Designing a minibinder against a DUF2846 domain-containing protein

The target is a DUF2846 domain-containing protein from Pseudomonadota, and the sequence used here may be a single domain of it. Its binding site consists mainly of two loops rich in hydrophobic residues, with charged side chains beside them and on neighboring strands. All structures and outcomes described here come from computational predictions of the complex, not from measurement.

Target sequence: MESLEKSNDAKQFSPPSDGSAGLYIYRDSFVGKALKKDIWIDGKCIGESAADVFFYEEVEGGKEHKISTESEFSPNDLMLKVEAGKNYFIEQFIKLGVFVGGAGVELVEEKEGKAAVSKLDLAKKGTCSE

Starting binder, 92 residues: SRRRRIRRVVRKFLEILEEAAEEEEDEELKEIIRKIYRNFKRNVRRNPGNDEGVIRDFLELLEEVDDDDERVRRLVRRLLRKFRRAIREELQ

Computed backbone of the complex, before any changes:
């Protein structure tokens, strides 16, 4: 986990760096909370989620980006065109109806996303289980 | 038909969760019920025609819950009893 200070700073939801969009990708789950699921942006590993964490990543504004999560054989990609200077909120959720269970991602409205992320902890990046 | 009975099970699960959230006075437990409700409802919505698979996985993951909080464990067991009863009533 990142420090409490870094987590609290991210929860101020400040505008992203010049030319970028901010992506808050979070998991707020009870069903399947023991499961850890990878997150990728544009094929790059961001991290492996646990219950009640979020990741923050800046991406190039004015482009379409692909947010992906761990699943077995179903489409899990969210294709999102972002505007520079805006923050976006993406919820990772545990999918049901597949063997072993996978995860999905879905864009969430800003107000809802801020409320959810404010209750969560900022996770460290860089580890995916493959 | 079996499909109609399974859809009734889905509706009963949603009703059980809605009632549990309304009746629960503990805000922490109420929030847990809301998380459970939101996940189940989203999965039913996103998987039309596969209600049975959603129900199966939902129950499996809830049965696997291992929480340190005795109140949470009791809540999950109570919900599972109600869910299993709904299945028996509709699918027997």
């Amino acid at each position: 986990m990142e420090s409490l200070e870094k987590s609290n700073d991210a929860k101020q939801f400040s505008p992203p760096s010049d030319g970028s969009a901010g992506l808050y990708i979070y998991r707020d789950s009870f069903v399947g909370k023991a499961l850890k699921k990878d997150i990728w942006i544009d094929g790059k590993c961001i991290g492996e989620s646990a219950a009640d964490v979020f990741f923050y990543e800046e991406v190039e504004g004015g482009k379409e980006h692909k947010i992906s999560t761990e699943s077995e054989f179903s489409p899990n990609d969210l294709m999102l065109k972002v505007e520079a200077g805006k923050n976006y909120f993406i919820e990772q959720f545990i999918k049901l109806g597949v063997f072993v269970g996978g995860a999905g991602v879905e864009l969430v409205e800003e107000k809802e996303g801020k409320a959810a992320v404010s209750k969560l902890d900022l996770a460290k990046k860089g580890t995916c289980s493959e | 038909s079996r499909r109609r009975r399974i859809r009734r099970v889905v509706r009963k699960f949603l009703e059980i969760l809605e009632e549990a959230a309304e009746e629960e006075e503990d805000e922490e437990l109420k929030e847990i019920i809301r998380k459970i409700y939101r996940n189940f409802k989203r999965n039913v919505r996103r998987n039309p025609g596969n209600d049975e698979g959603v129900i199966r996985d939902f129950l499996e993951l809830l049965e696997e819950v291992d929480d340190d909080d005795e109140r949470v464990r009791r809540l999950v067991r109570r919900l599972l009893r109600k869910f299993r009863r709904a299945i028996r009533e509709e699918l027997q």

One target loop runs from Asp28 to Leu35 and presents Phe30 and Val31. The other runs from Lys95 to Val100 and presents Leu96. The binder meets them mostly with its second and third helices, while the second helix also reaches the target's strand residues Asp52, Glu91, Phe93, Ile94 and Glu106. Each variant carries one substitution in the binder and is compared with the parent, meaning the best design up to that point.

Leu62 to Phe, in the third helix, ranks far lower than the starting design. Leucine packs against the target's Phe30, whereas the variant yields no reliable model of the complex, so its contacts cannot be read. A plausible inference is that the rigid, larger ring crowds the space Phe30 occupies. The parent keeps Leu62.

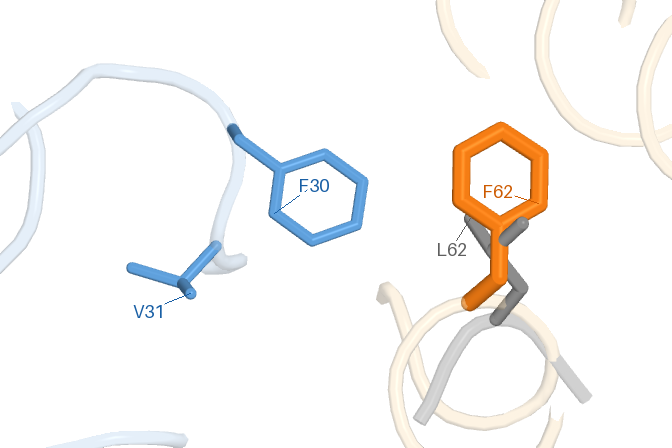
Leu62 to Phe beside the target's Phe30 and Val31, with the old side chain in gray, the new one in orange and target residues in blue. Dashes in these pictures mark polar contacts in a single prediction; the description keeps to bonds found in a majority of the models.

Asn43 to Tyr, in the second helix, scores far below the parent. The asparagine hydrogen-bonds to the backbone of the target's Ile94 and Leu96 and rests against Lys95 and Leu96. With tyrosine, the binder cannot be placed on the target with confidence. A small amide can both donate and accept hydrogen bonds close to a backbone, which a bulky phenol probably cannot reproduce. Asn43 stays.

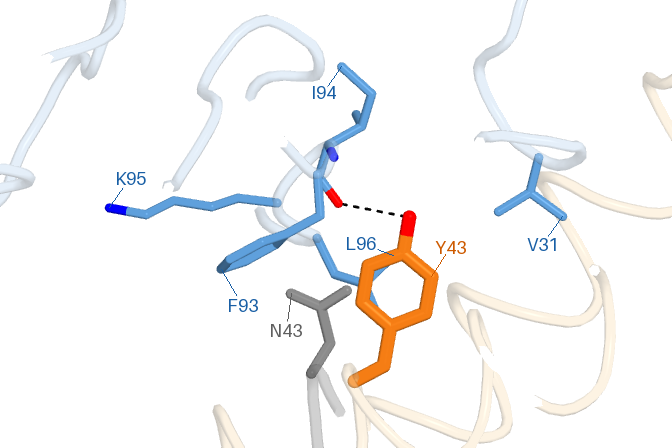
Asn43 to Tyr, with the target's Val31, Phe93, Ile94, Lys95 and Leu96.

Val65 to Ile, in the loop after the third helix, ranks about level with the parent. Valine touches the target's Phe30, and the longer isoleucine reaches Lys33 as well. The extra hydrophobic contact brings no evident benefit, and the substitution is not kept.

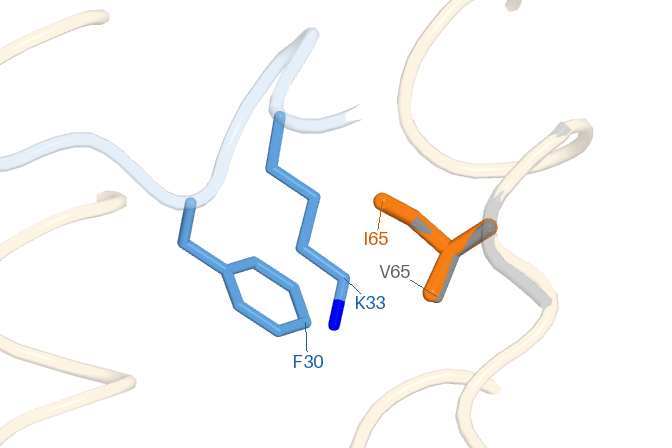
Val65 to Ile near the target's Phe30 and Lys33.

Changing Glu31 to Ala in the second helix leaves the ranking essentially unchanged. The glutamate forms a salt bridge with the target's Lys119 but also lies near the like-charged Asp28. Alanine has no lasting contact with the target, and the binder's Arg38 gains a salt bridge to the target's Glu112. Losing an attraction and a repulsion together may roughly cancel out. Glu31 remains.

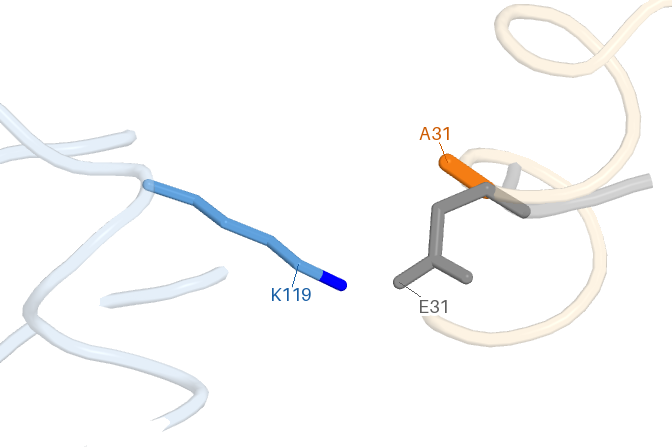
Glu31 to Ala, shown with the target's Lys119.

Arg45 to Ser, further along that helix, also scores on a par with the parent. Arginine pairs with the target's Glu106, while serine makes no persistent contact. The binder's Arg42 and Arg46 also pair with Glu106, which may make this salt bridge dispensable. The parent is unchanged.

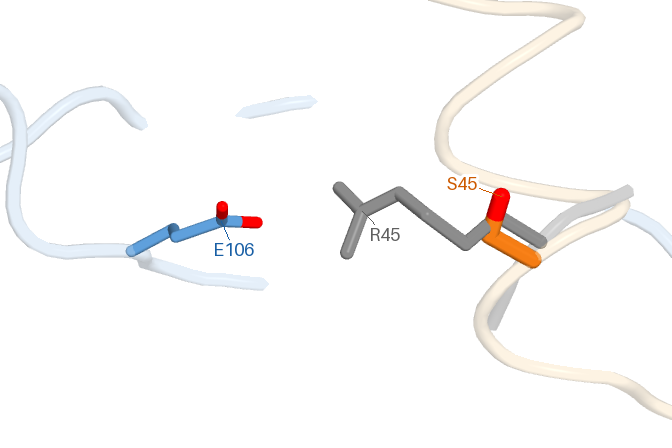
Arg45 to Ser, shown with the target's Glu106.

Next door, Arg46 to Lys makes no appreciable difference to the ranking. Both side chains lie against the target's Phe93 and form a salt bridge with Glu106. Each offers a flexible hydrocarbon stem ending in a positive charge, so similar behavior is reasonable. Lysine is not adopted.

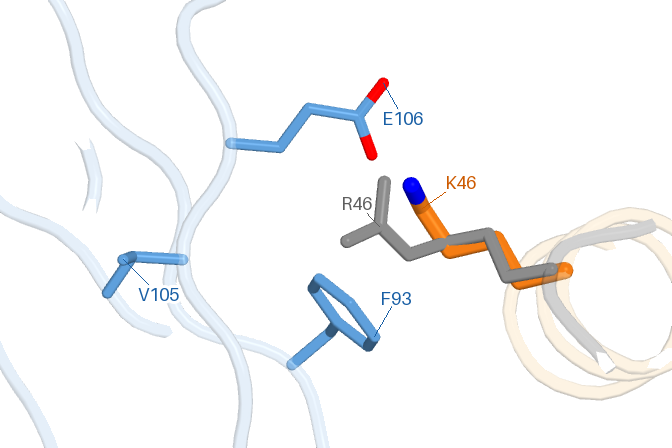
Arg46 to Lys among the target's Phe93, Val105 and Glu106.

Val65 to Thr ranks higher than the parent. Threonine has nearly the shape of valine and keeps the contact with the target's Phe30, while the binder's Lys35 newly touches the target's Ser29. Since the larger isoleucine made no difference, one reading is that this loop position suits a small branched residue with a hydroxyl that can face water. No new hydrogen bond to the target appears, so the cause is uncertain. Thr65 is carried forward.

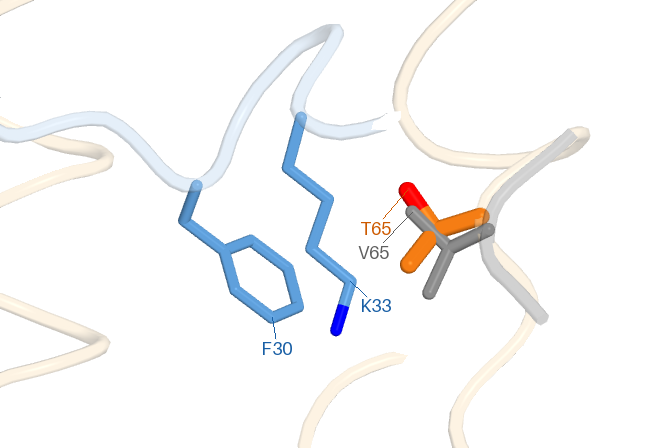
Val65 to Thr near the target's Phe30 and Lys33.

Val54 to Ile, in the third helix, is predicted to stabilize the complex relative to the Thr65 parent. Both residues pack against the target's Leu96, and the added carbon probably fills the space beside that leucine more fully. The binder's Lys35 loses its contact with the target's Ser29, which suggests that this contact matters little. Ile54 joins Thr65 in the parent.

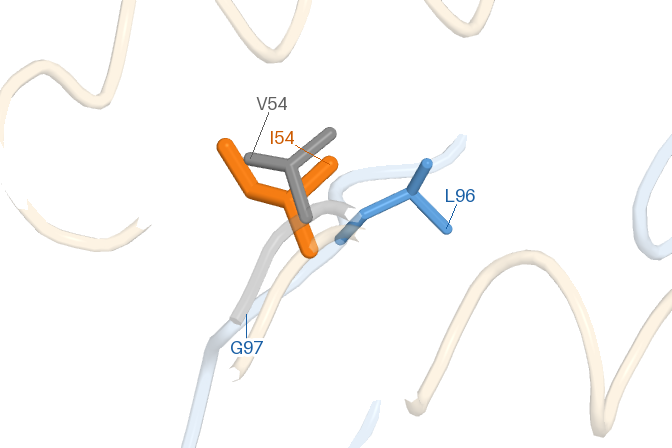
Val54 to Ile beside the target's Leu96 and Gly97.

Asn43 to Tyr, now made in the parent carrying Ile54 and Thr65, ranks far lower. This time the contacts can be read. Tyrosine keeps a hydrogen bond to the backbone of the target's Ile94 and still touches Leu96, but loses the hydrogen bond to Leu96 and the packing on Lys95. The binder's Asn39, Asn47 and Asn50 also lose their hydrogen bonds to the backbone of the target's Ile94, Leu96 and Gly97, respectively.

The binder's Thr65 gains a hydrogen bond to the target's Gly32 backbone and a contact with Lys33, but these do not compensate. The pattern suggests that the ring pushes the target loop out of register with the whole row of asparagines. Asn43 is retained.

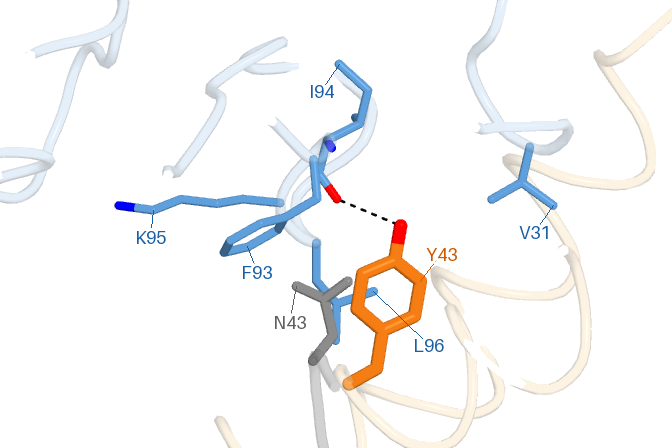
Asn43 to Tyr in the later parent, with the target's Val31, Phe93, Ile94, Lys95 and Leu96.

Ile36 to Val, in the second helix, scores about the same as the parent. The shorter side chain still reaches the target's Phe30 and Val31, so a branched hydrophobic residue of either size seems adequate. The parent keeps isoleucine.

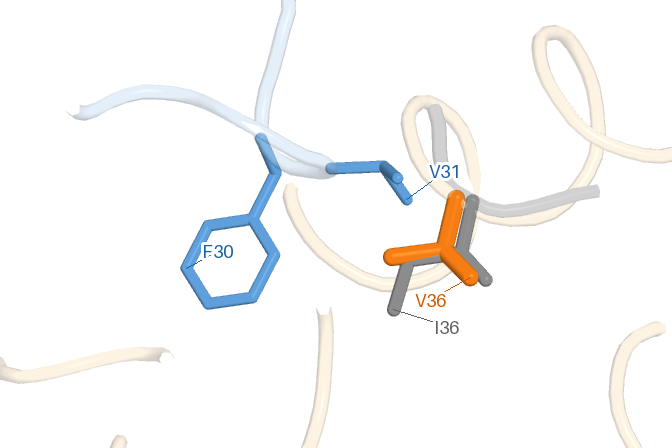
Ile36 to Val against the target's Phe30 and Val31.

Arg42 to Phe, also in the second helix, is predicted to destabilize the complex. Arginine lies on the target's Phe93 and forms salt bridges with Glu91 and Glu106. Phenylalanine keeps the Phe93 contact and touches Glu106, but offers no charge to either acid. The likely cost is the loss of those ion pairs, including one to Glu91 that the dispensable Arg45 does not make. Arg42 stays.

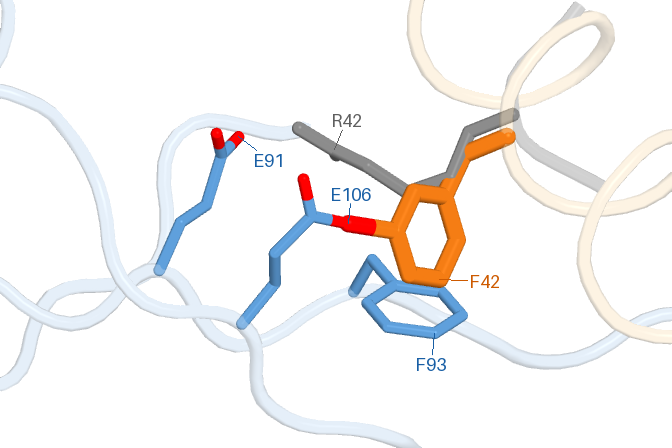
Arg42 to Phe among the target's Glu91, Phe93 and Glu106.

Asp66 to Glu, in the loop after the third helix, ranks alongside the parent. Either acid only grazes the target's Lys33, so lengthening the side chain changes little. The contact between the binder's Lys35 and the target's Ser29 returns without evident benefit. The substitution is dropped.

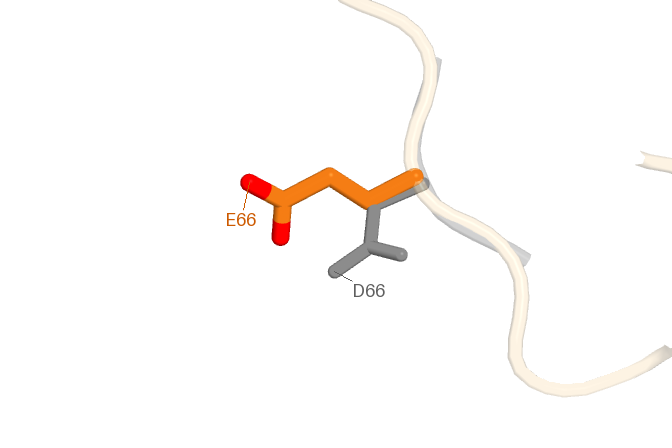
Asp66 to Glu, with no target residue near enough to be drawn.

With Glu31 to Asp, the ranking again holds steady. The shorter acid gives up the salt bridge and only brushes the target's Lys119, and it no longer sits close to Asp28. Together with the alanine variant, this suggests that Glu31 contributes little on balance. It is left in place.

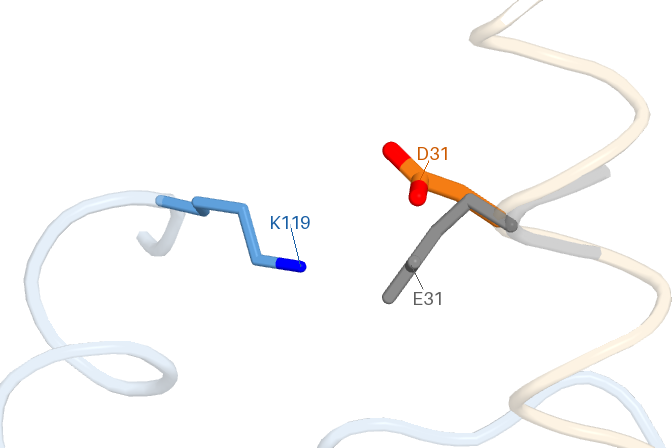
Glu31 to Asp, shown with the target's Lys119.

Asn47 to Glu, in the loop after the second helix, scores neither above nor below the parent to any clear degree. The hydrogen bond to the backbone of the target's Leu96 disappears, and glutamate finds no stable partner on the target. That bond appears expendable on its own, perhaps because the binder's Asn43 also holds the Leu96 backbone. The parent retains Asn47.

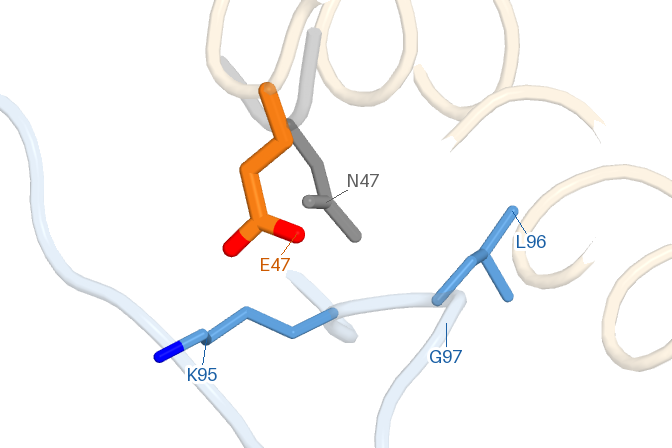
Asn47 to Glu near the target's Lys95, Leu96 and Gly97.

Leu61 to Val, in the third helix, ranks lower than the parent. Leucine packs against the target's Val31 and Gly32, while valine keeps Val31 and trades Gly32 for Val100. Elsewhere, the binder's Phe58 loses contact with the target's Val31, and Asn47 loses its hydrogen bond to the Leu96 backbone. The shorter side chain may let the binder settle differently against both loops. Valine also favors helices less than leucine does, which could add to the cost. Leu61 is kept.

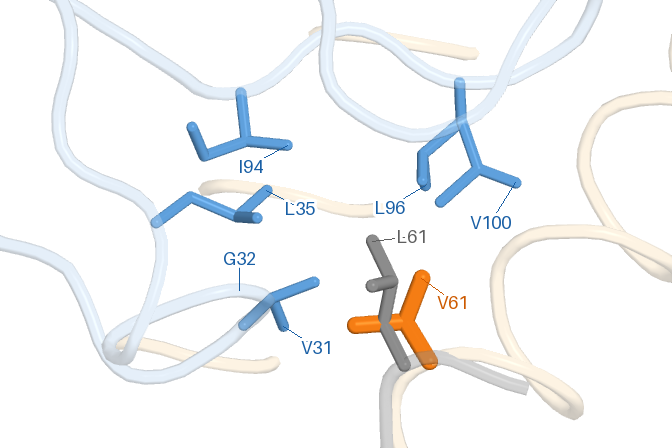
Leu61 to Val, with the target's Val31, Gly32, Leu35, Ile94, Leu96 and Val100.

One helical turn earlier, Phe58 to Val scores level with the parent. Despite its much smaller size, valine still contacts the target's Val31 and Leu96. An aromatic ring seems unnecessary here, provided a hydrophobic side chain reaches both loops. Phe58 remains in the parent.

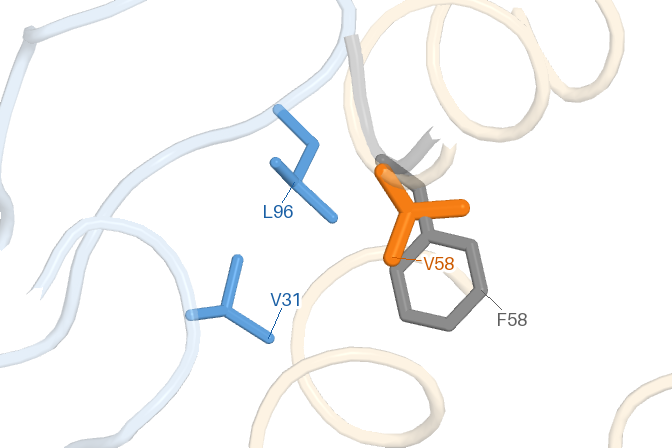
Phe58 to Val beside the target's Val31 and Leu96.

Arg46 to Ile scores above the parent. Isoleucine keeps the packing on the target's Phe93 and gives up the salt bridge to Glu106. Lysine, which preserved both interactions, made no difference, so the inference is that this position gains more from a compact hydrophobic group on the ring than from a long charged one. The binder's Arg42 and Arg45 still pair with Glu106. Ile46 is carried forward.

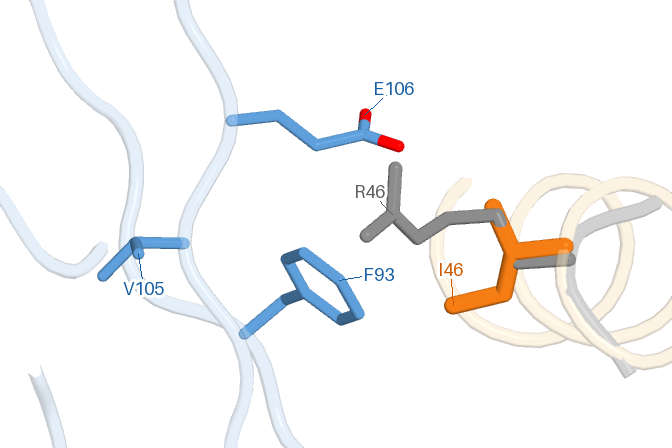
Arg46 to Ile among the target's Phe93, Val105 and Glu106.

Glu70 to Pro, in the fourth helix, ranks about the same as the new parent. Neither residue makes a sustained contact with the target. Proline often disrupts helices, but it may be tolerated here because the position lies near the start of one. It is not adopted.

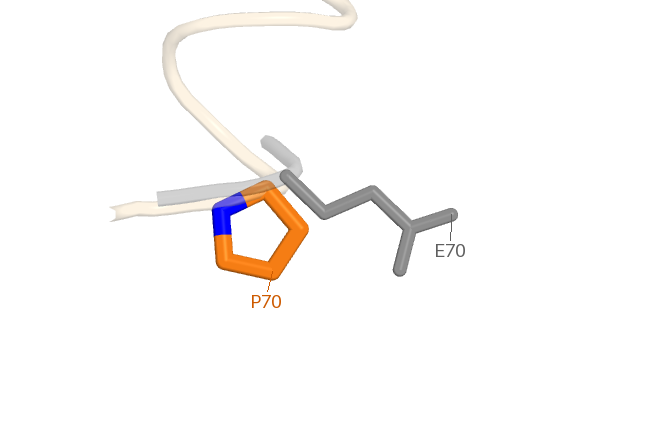
Glu70 to Pro, with no target residue within drawing range.

The best design overall combines Val65 to Thr, Val54 to Ile and Arg46 to Ile. It ranks far higher than the starting design, and its interface is predicted with confidence.

Final binder: SRRRRIRRVVRKFLEILEEAAEEEEDEELKEIIRKIYRNFKRNVRINPGNDEGIIRDFLELLEETDDDDERVRRLVRRLLRKFRRAIREELQ

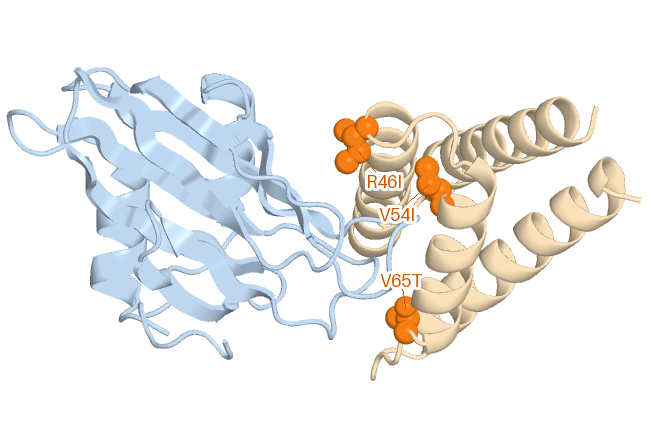
The whole final complex, with the target in pale blue, the binder in pale orange and the side chains changed from the start as orange spheres.

The predictions favor a binder that fits hydrophobic side chains closely around the target's Phe30, Val31 and Leu96. At binder positions 61 and 62 they prefer leucine, and at 54 isoleucine over valine, while 36 and 58 tolerate the smaller valine. Isoleucine suits position 46 against the target's Phe93, and threonine suits position 65 beside Phe30. The binder's Ile32, Val72 and Val76 also contact Phe30, though they are untested.

The favored polar features are a small amide at binder position 43, facing the target's Ile94 and Leu96 backbone, and arginine at 42, pairing with Glu91 and Glu106. The binder's Lys35, Arg38, Asn39, Asn50, Asp57 and Asp67 supply further polar contacts whose individual worth is unknown, while positions 31, 45, 47, 66 and 70 accept the changes tried. The models argue against bulky rings at 43 and 62, shortening Leu61, and exchanging the charge of Arg42 for a hydrophobic ring.